# Side-chain replacements in an antibody Fv against a GPW/gp25 family protein

The target is a GPW/gp25 family protein from Chloroflexota, or possibly one domain of that protein. The site is a helical surface with neighbouring loops and a strand, and the binder is an antibody Fv made of VH and VL chains.

Target sequence: MSDITGRRWAFPPHLGDRNHFVLVDDDANIRQSIYVIIYTVPGERVMRPDFGCQIHDLIFWPVNPHTAAIAERYVQEAIERWEPRITLEKVDVSIGDYDHGQLIINIEYKRKDQHDPRSLVYPYYLLPE

Starting Fv: VH: EVQLVQSGAEVKKPGESLKISCKGSGYTFKFDAIGWVRQMPGKGLEWMGIILIDFSYARYSPSFQGQVTISADKSITTAYLQWSSLKASDTAMYYCARILRNIPLDYWGQGTLVTVSS VL: DIVMTQTPLSSPVTLGQPASISCRSSQSLLSDDGKTYLSWLQQRPGQPPRLLIYDVSNRASGVPDRFSGSGAGTDFTLKISRVEAEDVGVYYCMQNSQYPITFGGGTKVEIK

Numbering is sequential along each chain and does not follow an antibody scheme. Binder residues are marked VH or VL, and all others belong to the target. VH mainly faces the helix carrying His66, Ala69, Ile70, Glu72, Arg73 and Tyr74, while VL meets the stretch from Pro62 to Pro65 and the region from Ile95 to Gly101.

Every structure and binding effect described here is computed, and none has been measured. Each candidate is made from the best design so far, called the parent, and is compared with it.

## 1. VH Arg59 to Met and VL Tyr37 to Ile

Replacing VH Arg59 with Met and VL Tyr37 with Ile lowers predicted affinity. In the parent, the CDR-H2 arginine forms salt bridges with target Glu72 and Asp92, and the CDR-L1 tyrosine rests against Pro62 and Asn64.

Methionine has no charge and isoleucine no aromatic ring, so either could be costly. The candidate has no reliable model, and the two effects cannot be separated. The starting Fv remains the parent.

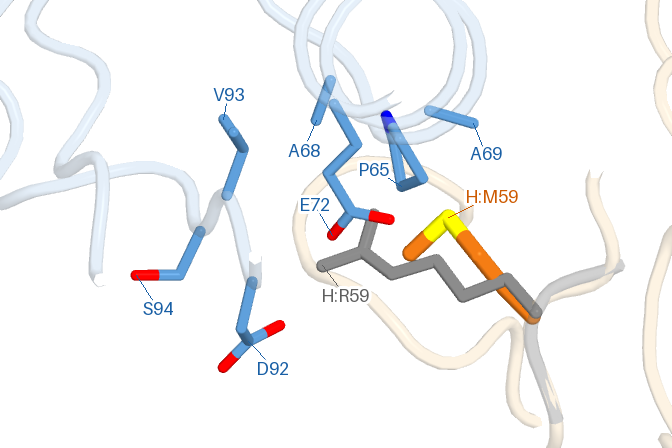
VH Arg59 (gray) to Met (orange), overlaid on the parent's pose, with target residues including Ala69, Glu72, Asp92 and Val93 in blue. These views use one predicted model apiece and draw its polar contacts as dashes; the text follows the consensus of the predictions, so the two can differ.

## 2. VL Asp32 to Gly

With VL Asp32 changed to Gly, predicted affinity rises sharply. The CDR-L1 aspartate lies against the target loop from Tyr98 to Gly101 and hydrogen bonds to its backbone. Glycine only grazes Val63, His100, Gly101 and Leu127, but nearby VL Tyr37 gains packing against Val63 and a hydrogen bond to its backbone.

A residue with many contacts can still be a liability. The aspartate may pay for shedding water and for sitting near the like charge of target Asp99, while glycine may let the binder's loop settle more comfortably. This candidate becomes the parent.

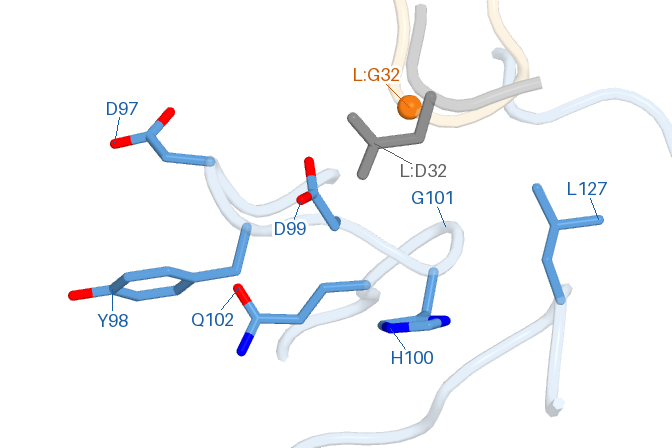
VL Asp32 to Gly, with the target stretch from Asp97 to Gln102 and Leu127.

## 3. VH Arg59 to Gln

Predicted affinity falls steeply when VH Arg59 becomes Gln. Besides pairing with Glu72 and Asp92, arginine packs against Ala69 and Glu72 and hydrogen bonds to the backbone of Val93. Glutamine offers just a hydrogen bond to Glu72.

Elsewhere, VH Phe55 picks up Glu77 and VL Gly32 makes a backbone bond with Tyr98, while VL Tyr37 loses its bond to Val63. The likeliest problem is that a shorter, neutral side chain cannot span the acidic patch. The parent is kept.

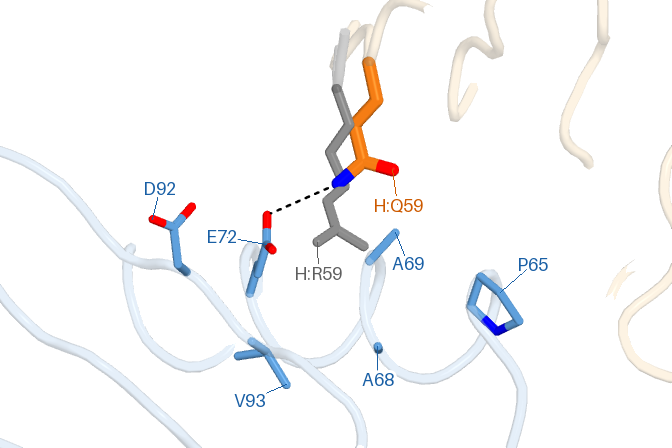
VH Arg59 to Gln, near target Ala69, Glu72, Asp92 and Val93.

## 4. VH Arg59 to Ser

Changing VH Arg59 to Ser is expected to reduce affinity. Serine makes no lasting contact with the target, so the salt bridges, packing and backbone bond all disappear. This again suggests a need for reach and positive charge, although the contacts do not explain why serine costs less than glutamine. Arginine stays.

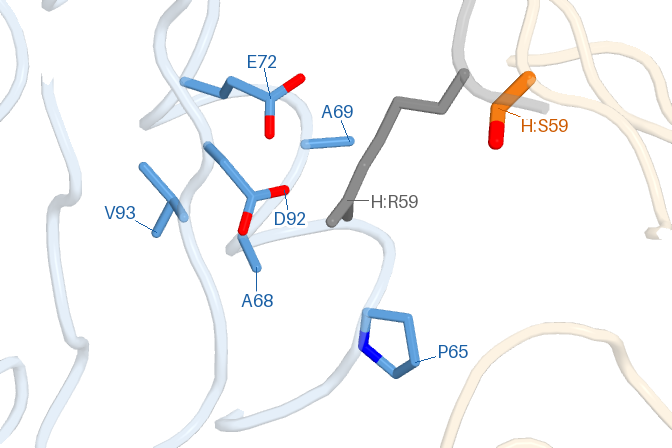
VH Arg59 to Ser, with target Pro65, Ala68, Ala69, Glu72, Asp92 and Val93.

## 5. VL Tyr37 to Pro

VL Tyr37 to Pro brings a large decrease in predicted affinity. The tyrosine covers Pro62, Val63 and Asn64 and hydrogen bonds to the Val63 backbone, whereas proline has no stable contact. Its small ring probably cannot reach this loop, and its restricted backbone may also distort the binder locally. The replacement is dropped.

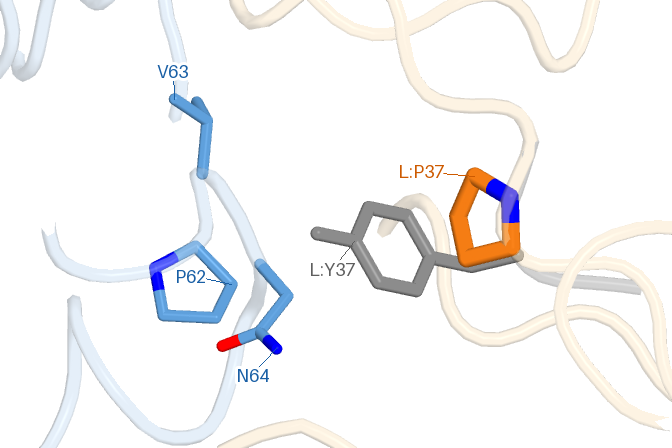
VL Tyr37 to Pro, beside target Pro62, Val63 and Asn64.

## 6. VL Ser31 to Gly

When VL Ser31 becomes Gly, predicted affinity decreases greatly. This CDR-L1 serine hydrogen bonds to the backbone of Val63 in the parent, and the candidate cannot be placed on the target with confidence. Losing the hydroxyl, or loosening the loop with adjacent glycines, could be responsible. The benefit of glycine at one position need not extend to its neighbour, and serine is retained.

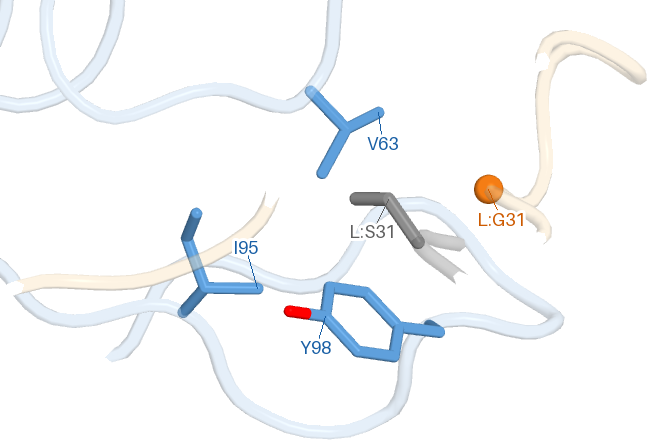
VL Ser31 to Gly, with target Val63, Ile95 and Tyr98.

## 7. VH Leu100 to Thr

Replacing VH Leu100 with Thr is expected to enhance affinity. Both residues merely brush His66 from CDR-H3, and VL Tyr37 loses its hydrogen bond to Val63, so the contacts do not account for the gain. A smaller, more polar side chain may simply suit the loop's shape or exposure better. Threonine is carried forward in the new parent.

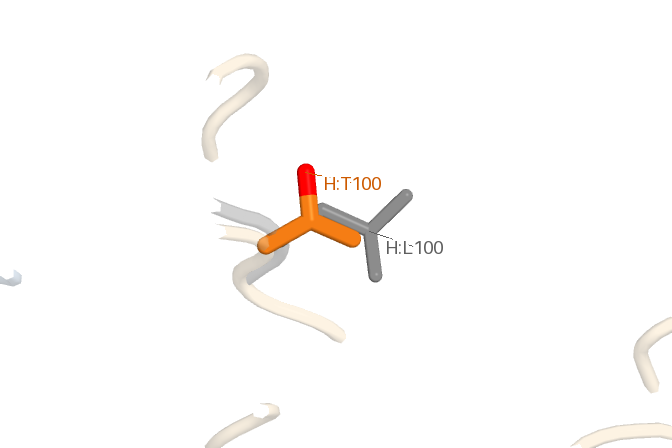
VH Leu100 to Thr, with no target residue close enough to be drawn.

## 8. VH Tyr57 to Asn and VH Ile99 to Tyr

Together, VH Tyr57 to Asn and VH Ile99 to Tyr make predicted affinity fall sharply. The parent's CDR-H2 tyrosine lies along Glu72 and Arg73 and hydrogen bonds to Glu72, while its CDR-H3 isoleucine presses on His66.

No dependable structure emerges for the candidate. Asparagine may leave the helix uncovered, or the new tyrosine may crowd His66, but neither can be singled out. Both replacements are discarded.

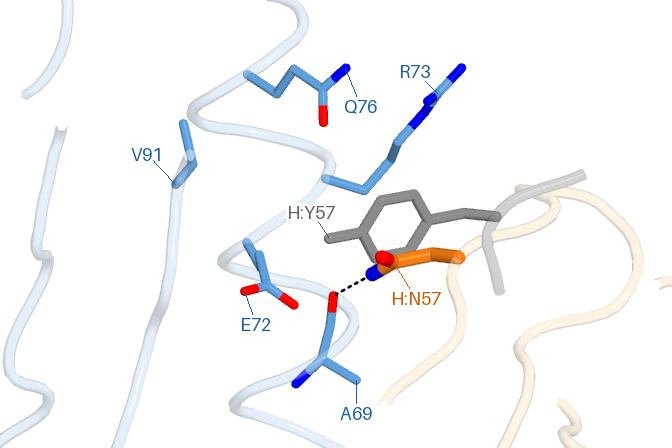
VH Tyr57 to Asn, with target Ala69, Glu72, Arg73, Gln76 and Val91.

## 9. VH Ala33 to Leu

Predicted affinity falls far below the parent's with VH Ala33 to Leu. The CDR-H1 alanine only just reaches His66. Leucine packs against that histidine, but VH Phe55 loses its contact with Tyr74. The added bulk may shift the binder on the helix, gaining a local contact at the expense of the wider fit. Alanine stays.

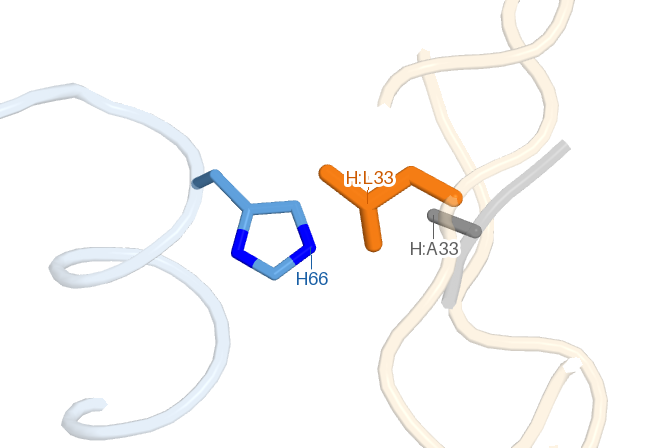
VH Ala33 to Leu, next to target His66.

## 10. VL Asp33 to Tyr

VL Asp33 to Tyr is expected to reduce affinity substantially. The CDR-L1 aspartate touches Val63 and hydrogen bonds to its backbone. Tyrosine instead bonds to the backbones of Phe60 and Trp61 and packs against those residues, Val63 and Leu127.

Despite this broader footprint, the aspartate's bond to Val63 is gone, and VL Tyr37 no longer packs there. The large ring plausibly disturbs how CDR-L1 fits around Val63. The parent is unchanged.

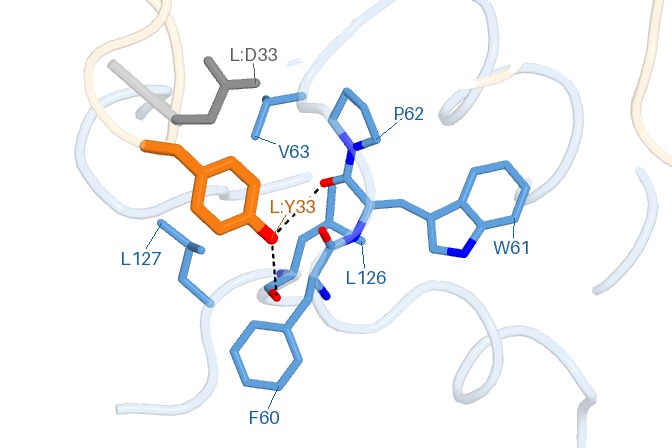
VL Asp33 to Tyr, with target Phe60 through Val63, Leu126 and Leu127.

## 11. VH Phe31 to Tyr and VL Tyr99 to Asp

Predicted affinity increases when VH Phe31 to Tyr is combined with VL Tyr99 to Asp. In CDR-H1, tyrosine preserves the packing against Trp61, Ile70 and Tyr74 and the main-chain hydrogen bond to His66, and it adds a hydrogen bond to Tyr74. In CDR-L3, aspartate sits against Pro65 as the old tyrosine does.

VH Lys30 also gains a hydrogen bond to Tyr74, VH Ile50 meets His66, and VH Arg59 packs against Ala69, while VH Arg101 loses a main-chain bond to Asn64. Adding a hydroxyl to a well-seated ring is an appealing explanation, but neither replacement is tested alone. Both pass into the new parent.

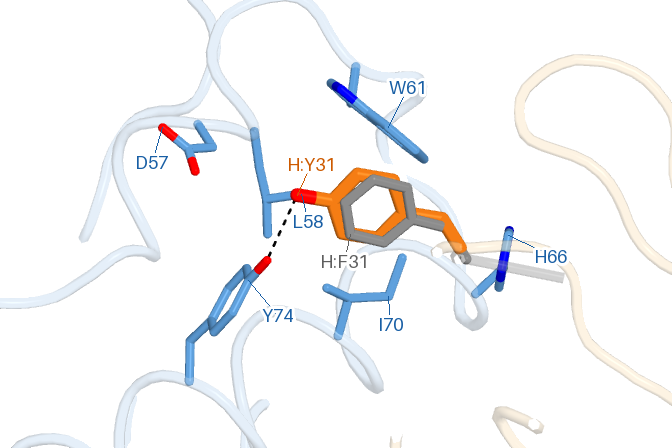
VH Phe31 to Tyr, among target residues including Trp61, His66, Ile70 and Tyr74.

## 12. VH Ile99 to Leu

VH Ile99 to Leu leaves predicted affinity about the same. Either isomer packs against His66. VH Ala33 gains contact with that histidine, while VH Arg101 loses contact with Pro62. The position appears to accept a different branching pattern when size and hydrophobicity are preserved. With no clear gain, the parent keeps isoleucine.

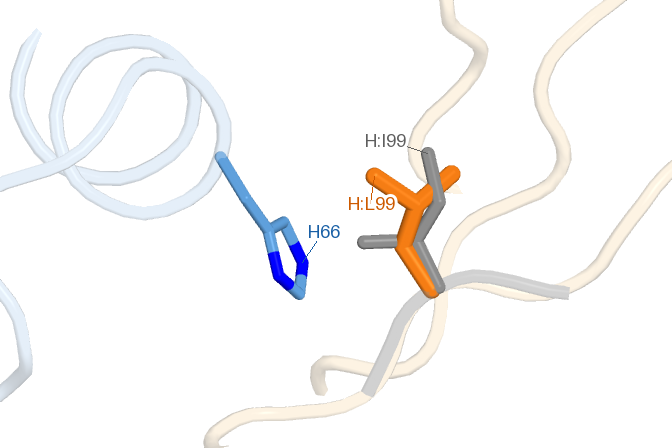
VH Ile99 to Leu, beside target His66.

## 13. VH Lys30 to Val

Changing VH Lys30 to Val decreases predicted affinity. The CDR-H1 lysine hydrogen bonds to Tyr74, whereas valine holds no steady contact. Neighbouring VH Tyr31 also loses its packing against Trp61 and Ile70 and its main-chain bond to His66, although VH Phe55 gains Glu77. A short, branched residue may unsettle this part of the loop, and it is not adopted.

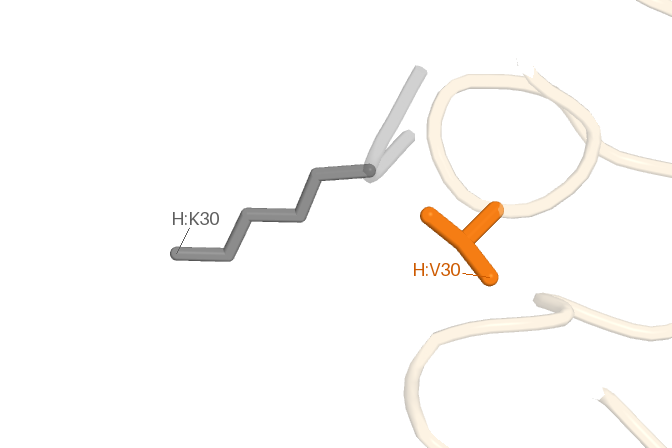
VH Lys30 to Val, with the parent overlaid on the candidate's pose and no target residue near enough to show.

## 14. VH Lys30 to Thr and VL Asn96 to Asp

Pairing VH Lys30 to Thr with VL Asn96 to Asp is expected to reduce affinity. Threonine gives up the bond to Tyr74, and VH Tyr31 and VH Phe55 change contacts just as they do with valine. In CDR-L3, asparagine and aspartate alike only skim Asn64 and Pro65.

The resemblance to the valine candidate points toward the VH replacement, but a cost from the new VL charge cannot be excluded. Neither is carried forward.

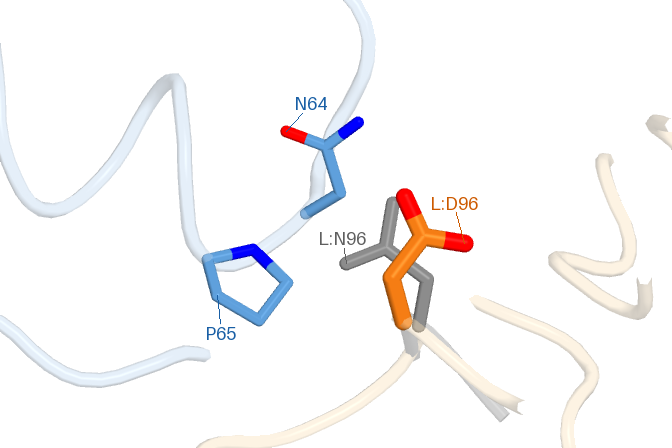
VL Asn96 to Asp, with target Asn64 and Pro65.

## 15. VH Phe55 to Gln

Predicted affinity is essentially unchanged by VH Phe55 to Gln. The CDR-H2 phenylalanine lies against Arg73 and Tyr74. Glutamine keeps only the Arg73 contact, and VH Lys30 loses its bond to Tyr74. An aromatic ring therefore seems dispensable here, perhaps because a polar side chain is comfortable beside arginine. The parent stays as it is.

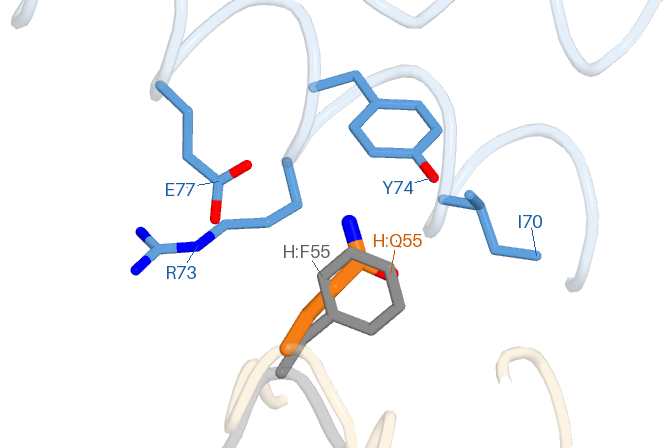
VH Phe55 to Gln, with target Ile70, Arg73, Tyr74 and Glu77.

## 16. VH Lys30 to Ile

With VH Lys30 replaced by Ile, predicted affinity falls. The hydrogen bond to Tyr74 disappears and isoleucine finds no lasting partner, but this time VH Tyr31 keeps its contacts.

Disturbing that neighbour thus cannot explain every loss at this position. The hydrogen bond is probably not the whole explanation either, since candidate 15 loses it without a clear penalty. Valine, threonine and isoleucine are all uncharged and branch close to the backbone, so lysine's charge or flexibility may also matter. Lysine is retained.

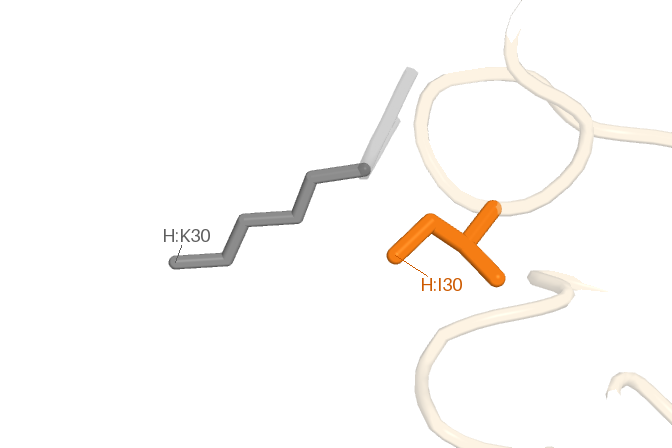
VH Lys30 to Ile, with the parent overlaid on the candidate's pose and no target residue within drawing range.

## 17. VH Leu52 to Tyr

VH Leu52 to Tyr causes a large fall in predicted affinity. The CDR-H2 leucine fits against Ala69 and Ile70, a nonpolar patch on the helix. Tyrosine may be too long and rigid for that space, though the lack of a trustworthy model leaves this uncertain. The parent keeps leucine.

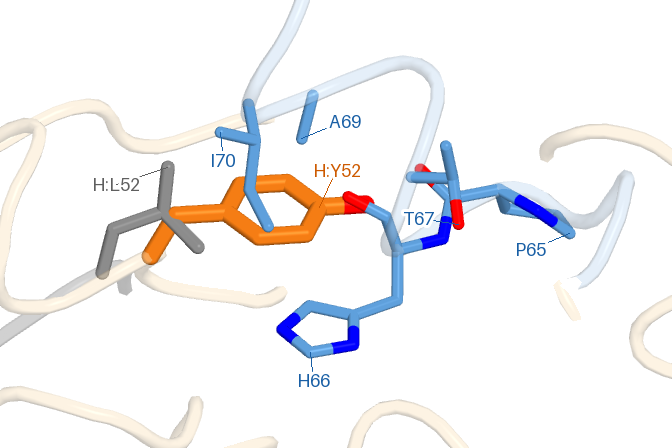
VH Leu52 to Tyr, overlaid on the parent's pose, with target Pro65, His66, Thr67, Ala69 and Ile70.

## The resulting design

Candidate 11 is the best of the series. It carries VH Phe31 to Tyr, VH Leu100 to Thr, VL Asp32 to Gly and VL Tyr99 to Asp. Its predicted affinity is far above that of the starting Fv, and its interface is modelled with confidence.

Final Fv: VH: EVQLVQSGAEVKKPGESLKISCKGSGYTFKYDAIGWVRQMPGKGLEWMGIILIDFSYARYSPSFQGQVTISADKSITTAYLQWSSLKASDTAMYYCARITRNIPLDYWGQGTLVTVSS VL: DIVMTQTPLSSPVTLGQPASISCRSSQSLLSGDGKTYLSWLQQRPGQPPRLLIYDVSNRASGVPDRFSGSGAGTDFTLKISRVEAEDVGVYYCMQNSQDPITFGGGTKVEIK

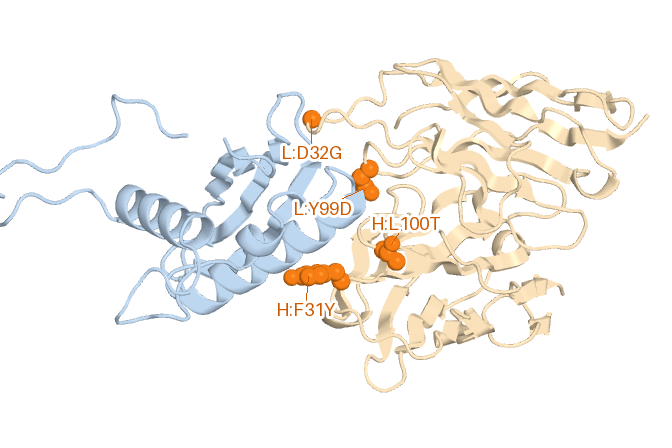
The whole final complex, with the target in pale blue, the binder in pale orange and the side chains that differ from the start as orange spheres.

## What this target wants from a binder

Along the helix, the predictions favor a long, positive side chain, VH Arg59, to reach Glu72 and Asp92, with VH Tyr57 alongside. They favor an aromatic residue over Trp61, Ile70 and Tyr74, supplied by VH Tyr31 with flexible VH Lys30 beside it. Medium aliphatic side chains suit the centre: VH Leu52 against Ala69 and Ile70, and isoleucine or leucine at VH position 99 against His66. Threonine is preferred to leucine at VH position 100, while VH position 55 accepts phenylalanine or glutamine.

At the target's loops, the models favor VL Ser31, VL Asp33 and VL Tyr37, which all hydrogen bond to the backbone of Val63. Glycine is strongly preferred to aspartate at VL position 32, and in the final model its backbone bonds to that of Gly101.

The predictions argue against neutralising VH Arg59, placing uncharged, branched residues at VH position 30, or stripping away the side chains that hold Val63. They also disfavor extra bulk at VH positions 33 and 52 and VL position 33, even where a larger residue touches more of the target.